# Mutating a minibinder against holo-[acyl-carrier-protein] synthase

The target was a bacterial holo-[acyl-carrier-protein] synthase.

Target sequence: MIHGIGTDIVKISRIERSLQRTEGFAEKIFVSGEIEYCASKAYPAQHFAANFAMKEAFIKAFGISSAPGMRFHDFALRHYDDGRPFIELGGATKKLFDEKKLKTAHVSISHDTDYAVAFVVIEC

Starting binder: MTLEEALEQSSEKLRRGITMFREPAEEVDPPEQTVKSLINLVEIWSDDPAEIERLKTALRAELQ

The two are predicted to dock like this:
Amino acid sequence: MIHGIGTDIVKISRIERSLQRTEGFAEKIFVSGEIEYCASKAYPAQHFAANFAMKEAFIKAFGISSAPGMRFHDFALRHYDDGRPFIELGGATKKLFDEKKLKTAHVSISHDTDYAVAFVVIEC
Amino acid sequence: MTLEEALEQSSEKLRRGITMFREPAEEVDPPEQTVKSLINLVEIWSDDPAEIERLKTALRAELQ
């Protein structure tokens, strides 16, 4: 059964400018593992944008009005050995997930030259 | 206009981003640095000059 679906599209140049011009932007949004993964890529801004799109899509799939205490640091985009993405939950987000008896948050990511997009489906 | 009033007139993504960026994680940043960072983000993430000016004015007023 599906609790919710969320999607978000992010202009990669906005992420790139945020990273360059805003002190602490990456650390406020992403956990250290996400930063290390994205920074290791040939085009880091593309991967940071995909990560950001995932976080926005997750909040939408969960329900924006149902997540007043949700923090971007409380969940992270991770990758299996074959490169497939998954969402790791922690902190207050995991508590909210368990309270609502939700099962799994699935994610799919795509990007092109100018945009990154994420889709999240939350199972219940 | 208060920051709260300016946020209510702003896009949902800006409202959420500003609210989240203001919340302390481990340490509380100095208010001036937080306002400077938020002004940069407003300028990057908005294409609406009126929205930008409302938010910048309200953010600067937070330092008064």

All structures and binding effects here are model predictions, not experimental findings.

## 1. I44V

The first swap shortened I44, on the binder's third helix, which lay against target R14, R17 and R21. The mutant underperformed in silico and could not be placed reliably. Valine, one carbon smaller, may have reached those arginines' aliphatic stems less well.

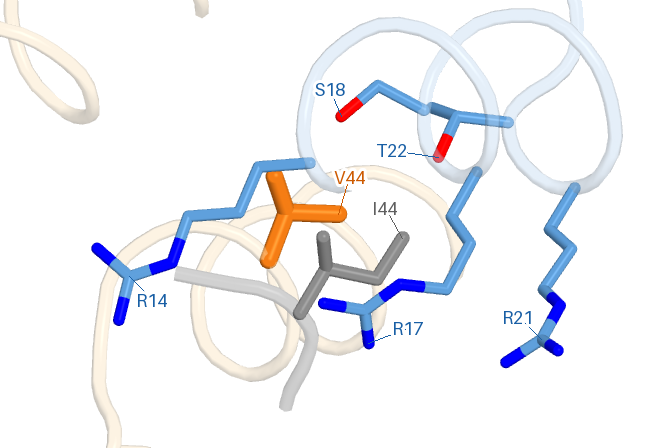
I44V overlaid on the earlier pose near target R14, R17 and R21, with the old side chain gray, the new orange and target residues blue. Dashes in these pictures mark polar contacts in a single prediction; a bond that most other predictions lack is treated as absent in the text.

## 2. L41R

On the same helix, L41 rested on target T22 and F25. Predicted affinity fell sharply with arginine, and no dependable pose emerged. A long, charged side chain probably suited this largely nonpolar patch poorly.

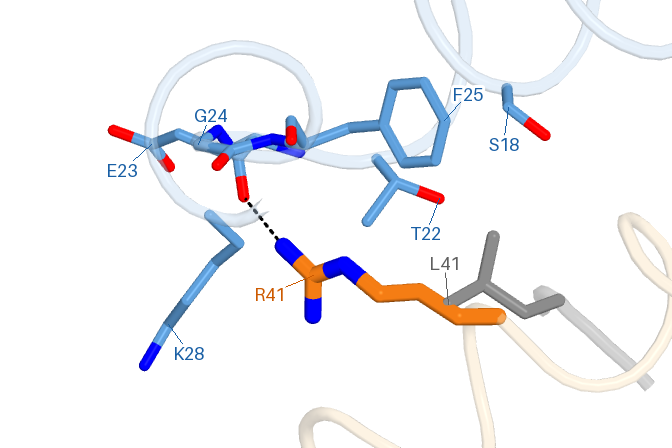
L41R beside target T22, F25 and K28.

## 3. G17L

G17, in the binder's second helix, had no persistent target contact. Leucine was computed to be favorable, and the mutant became the baseline. L17 reached target F52, while binder K13 gained a hydrogen bond to target I9's backbone and binder I44 left target R21. Leucine likely filled empty hydrophobic space, and it also favors a helix more than glycine does.

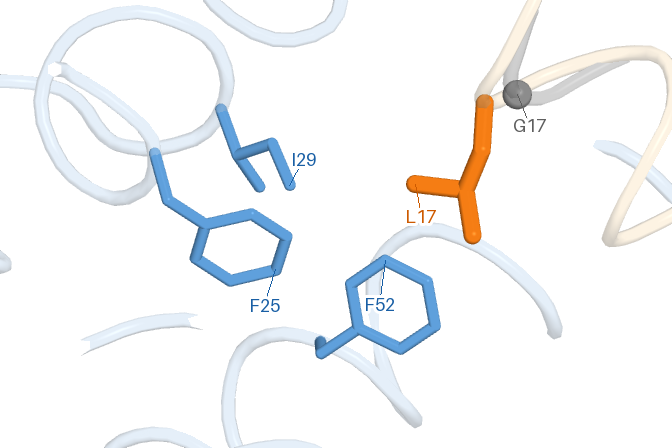
G17L with target F25, I29 and F52.

## 4. A25S

Binder A25, in the second helix, only grazed target K28. Serine left predicted affinity essentially unchanged and was not kept. It found no lasting partner, and the hydrogen bond from binder Q33 to target E23 disappeared at no apparent cost.

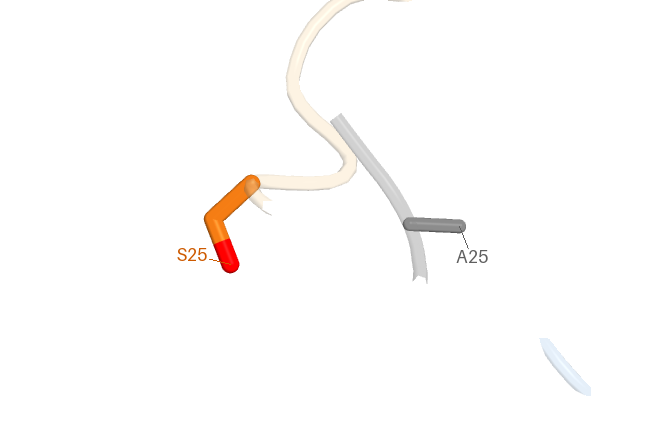
A25S with the old binder overlaid on the new pose and no target residue close enough to draw.

## 5. W45F

W45, on the binder's third helix, nestled against target R14, I15 and F52, hydrogen-bonding to S18 and, through a backbone contact, to R14. The phenylalanine mutant was predicted to bind worse. It kept the packing and the R14 bond but lost the S18 bond, and binder K13 released target I9. Phenylalanine lacks the indole NH, which this site probably rewarded.

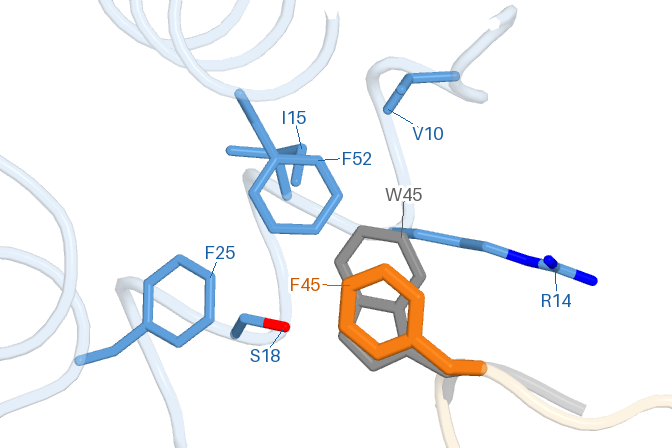
W45F among target R14, I15, S18 and F52.

## 6. R16Y

From the second helix, binder R16 formed a salt bridge with target E56 and leaned on I59. Tyrosine was computed to be neutral, so the baseline stood. The ring lay against target I59, K60 and I64, and binder M20 added target M70 and R71. That packing may have offset the missing bridge and several contacts lost elsewhere.

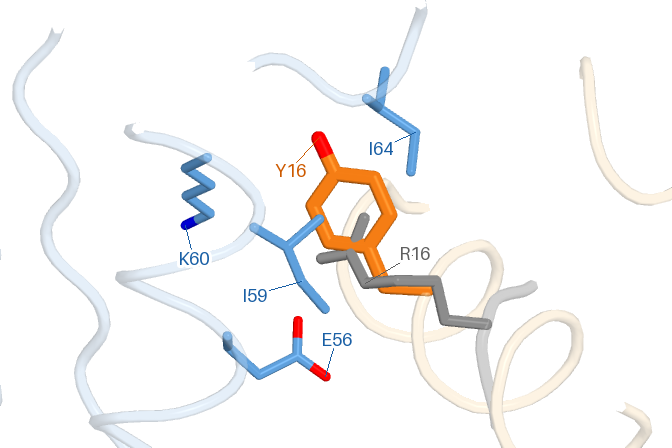
R16Y near target E56, I59, K60 and I64.

## 7. L17P/F21H

This mutant changed two second-helix residues: L17, which touched target F52, and F21, which contacted target T22, F25, K28 and I29. The pair was predicted to destabilize the complex severely, leaving the binder's placement uncertain. Proline within a helix removes a backbone hydrogen bond and could have distorted it, but neither swap was tested alone.

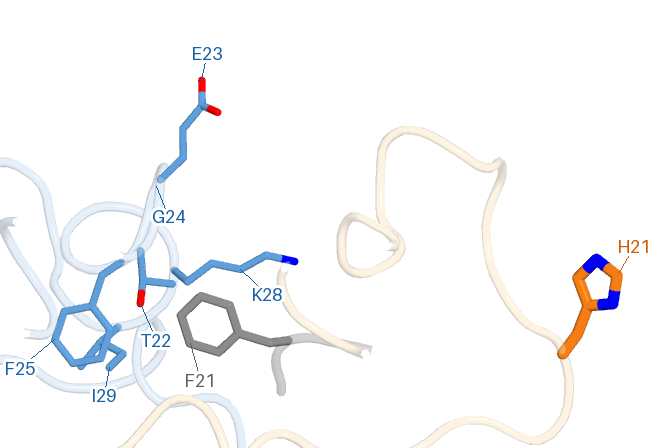
F21H overlaid on the earlier pose near target T22, F25, K28 and I29.

## 8. L41H

Histidine next replaced binder L41 against target T22 and F25. Predicted affinity fell. Both contacts survived, and binder R16 and M20 even gained partners, so the contacts alone did not explain the drop. As with arginine, polarity may have been unwelcome here.

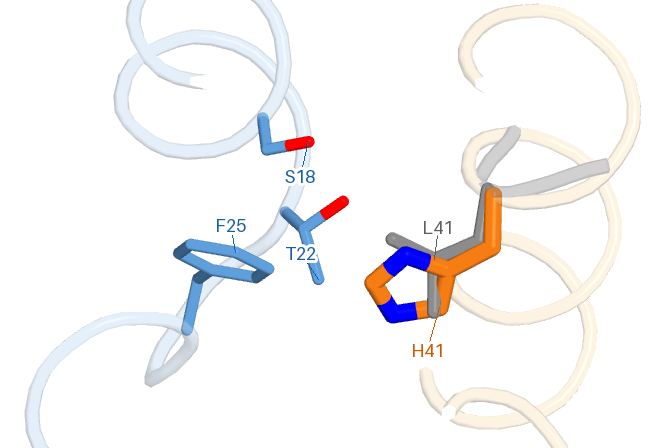
L41H beside target S18, T22 and F25.

## 9. N40D

N40, on the binder's third helix, hydrogen-bonded to the backbone of target R21. Aspartate performed about the same in silico and was not retained. Binder D40 and E43 both formed salt bridges with that arginine, and binder I44 touched it again. Such charge pairs may barely repay the cost of shedding water.

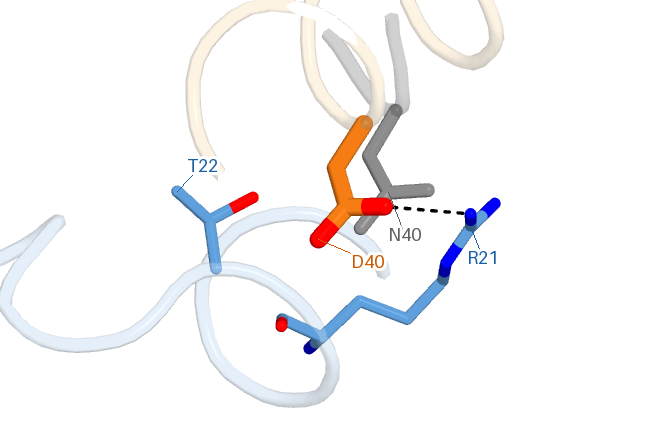
N40D with target R21 and T22.

## 10. F21S

This swap removed binder F21's ring from target T22, F25, K28 and I29. The mutant was predicted to bind about as well as the baseline, which stayed. Serine only brushed target K28, I29 and F72, while binder M20 picked up target M70 and R71. That may have compensated, or the ring contributed less than its contacts suggested.

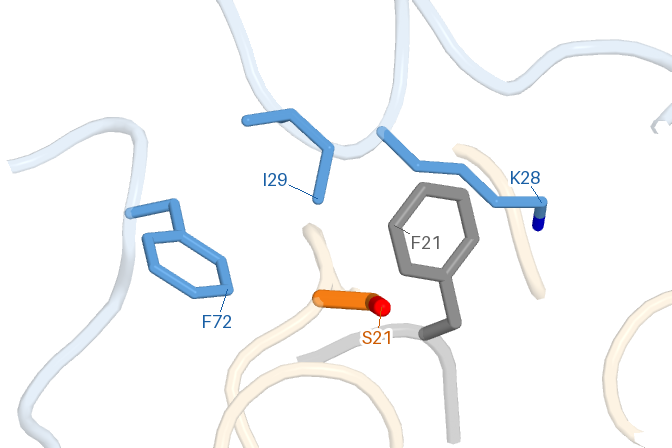
F21S near target K28, I29 and F72, with the old binder overlaid on the new pose.

## 11. A25Q

Glutamine was tried at binder A25, on the fringe of target K28. Predicted affinity held level, and alanine remained. The longer side chain still only skimmed the lysine, suggesting a peripheral position.

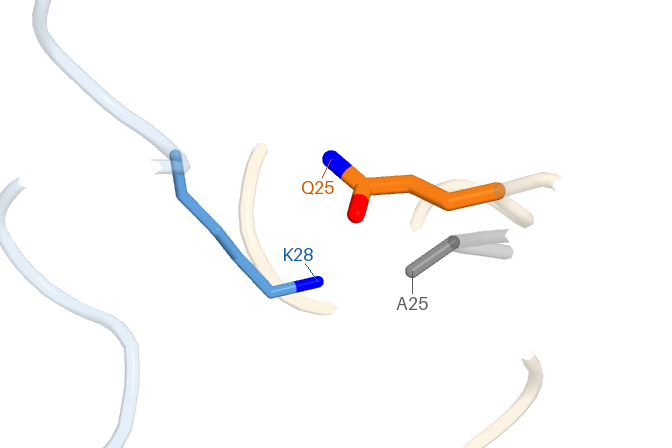
A25Q beside target K28.

## 12. R16H

Binder R16, paired with target E56 and resting on I59, was changed to histidine. The swap was computed to make little difference and was set aside. H16 hydrogen-bonded to target E56 and lay against it, I59 and S65, while binder M20 added target M70. As with tyrosine, other contacts apparently stood in for the salt bridge.

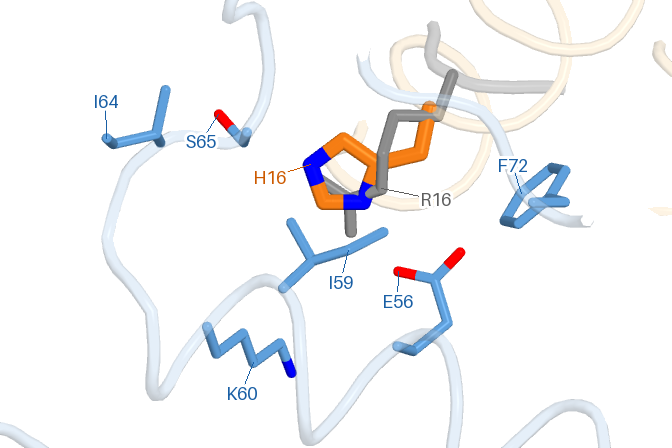
R16H among target E56, I59 and S65.

## 13. L41S

Serine took the place of binder L41 on target T22 and F25. This was computed to be unfavorable. S41 lost F25 and scarcely reached T22, although binder I44 regained target R21. With charged, aromatic and small polar replacements all falling short, leucine's hydrophobic bulk seemed to be what mattered.

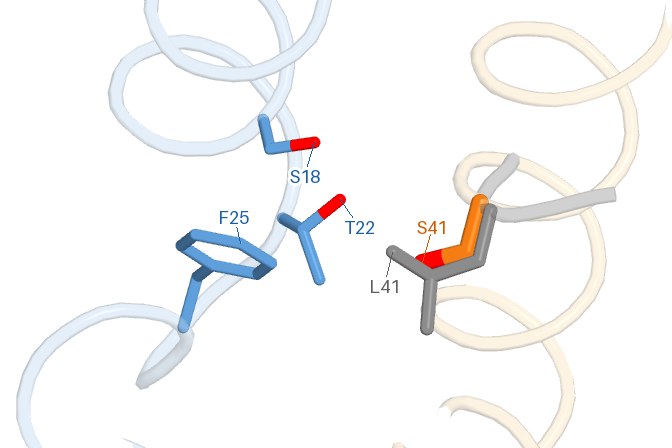
L41S near target S18, T22 and F25.

## 14. A25S/S37N

Binder A25 lightly touched target K28, and S37, on the third helix, did the same with target T22. The double mutant outperformed the baseline in silico and replaced it. S25 still grazed K28, and N37 brushed target E23. Elsewhere, binder M20 gained a backbone hydrogen bond with target K28, binder E12 and R16 reached target I64 and F72 respectively, and binder Q33 lost target E23. Because A25S alone had been neutral, S37N or the combination was probably responsible, perhaps through a small shift in seating.

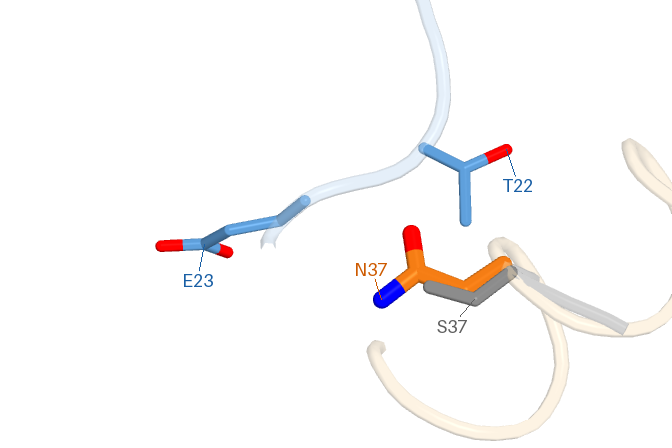
S37N with target T22 and E23.

## 15. P24V

P24, within the binder's second helix, made only glancing contact with target K28. Predicted affinity rose sharply with valine, and this mutant became the baseline. V24 settled against target K28, R71 and H73. Binder E27 formed a salt bridge with target R71, and binder M20 and S25 packed against target R71 and K28 respectively, while binder E12, K13 and R16 each shed a contact. Valine likely supplied useful nonpolar surface, and restoring a backbone NH may have let the helix sit more closely.

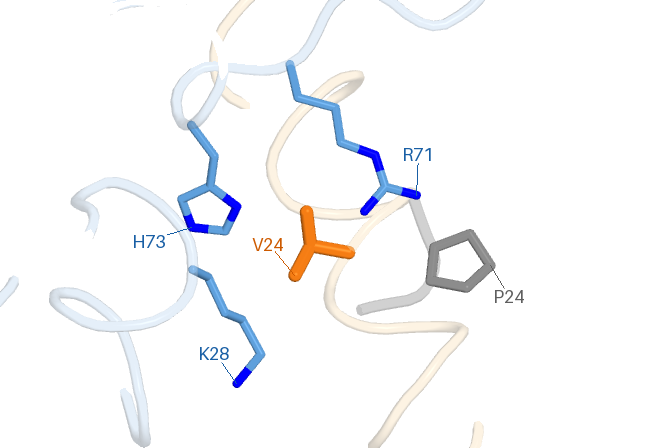
P24V near target K28, R71 and H73, with the old binder overlaid on the new pose.

## 16. D29W/N40W

D29, in a binder loop, formed a salt bridge with target K28. Binder N40 by now lay against target R21 and hydrogen-bonded to its backbone and to T22. With tryptophan at both positions, the mutant was predicted to bind far worse. W29 rested on target E23 and K28 and W40 on R21, but the original polar bonds vanished. Binder M20, V24 and S25 also lost contacts, though binder E23 gained a bridge to target R71. The bulky rings may have unseated the second helix; their separate effects were unknown.

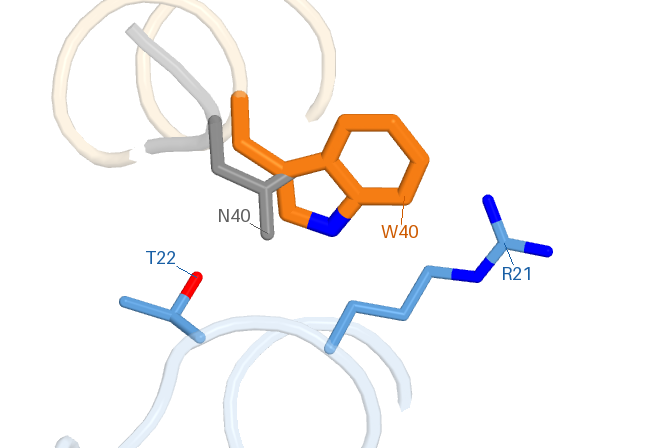
N40W beside target R21 and T22.

## 17. K13R

Binder K13, on the second helix, bridged to target D8, hydrogen-bonded to I9's backbone and lay against E56. Arginine left the predicted stability of the complex much as it was and was not adopted. It preserved these interactions, as might be expected of a similar side chain, though it brought its charge near target R14.

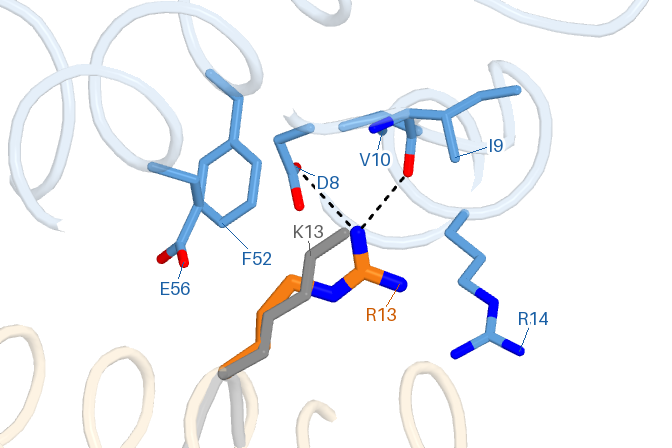
K13R among target D8, I9, R14 and E56.

## 18. K13E

This swap reversed the charge of binder K13, which contacted target D8, I9 and E56. In silico, the mutant roughly matched the baseline, and lysine stayed. E13 lost those interactions and sat near the like charges of target D8 and E56, while the backbone hydrogen bond with target R14 passed from binder W45 to I44. The contacts did not explain this tolerance, but the lysine's bridge apparently contributed little.

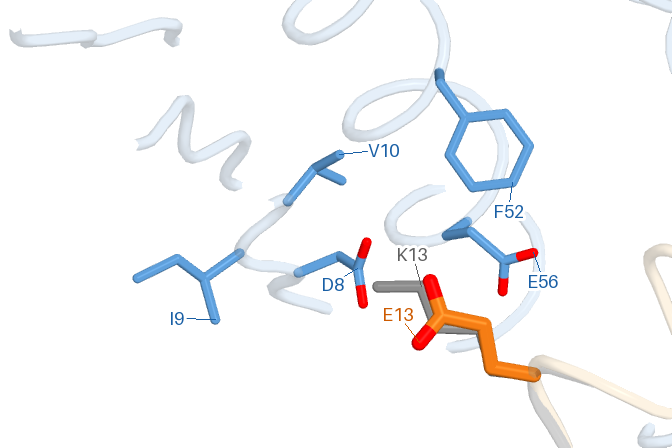
K13E near target D8, I9 and E56.

## What this target wants from a binder

The best design was G17L/P24V/A25S/S37N, predicted to bind far better than the starting binder, with a confidently modelled interface.

Final binder: MTLEEALEQSSEKLRRLITMFREVSEEVDPPEQTVKNLINLVEIWSDDPAEIERLKTALRAELQ

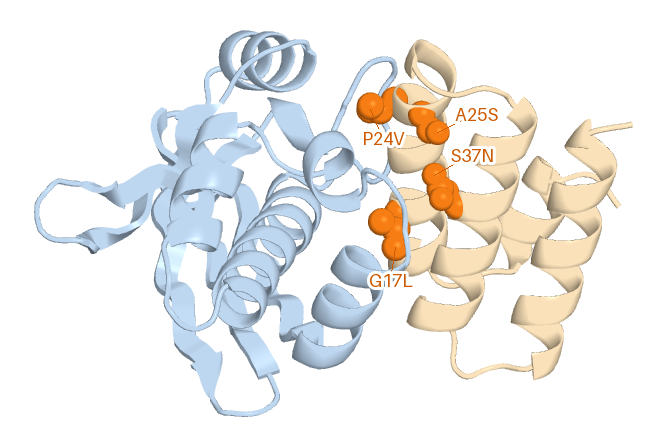
The final complex, with the target pale blue, the binder pale orange and side chains differing from the start as orange spheres.

The predictions favored hydrophobic side chains along two binder helices. The second helix did best with leucine at 17 against target F52 and valine at 24 against target K28, R71 and H73. The third preferred leucine at 41 on target T22 and F25, isoleucine at 44 along target R14 and R17, and tryptophan at 45, packing against target R14, I15 and F52 while hydrogen-bonding to S18.

Around these, the final model placed binder N37 and N40 in hydrogen bonds with the target's R21 to E23 stretch. Binder E27, D29 and D47 paired with target R71, K28 and R14 respectively, though none of these bridges was tested alone. Binder positions 13, 16, 21 and 25 tolerated the single swaps tried, and adding or removing salt bridges at 13, 16 or 40 barely moved predicted affinity.

The predictions argued against polar residues at binder position 41, smaller ones at 44 or 45, tryptophans at 29 and 40 together, and proline within the second helix, clearly at 24 and probably at 17.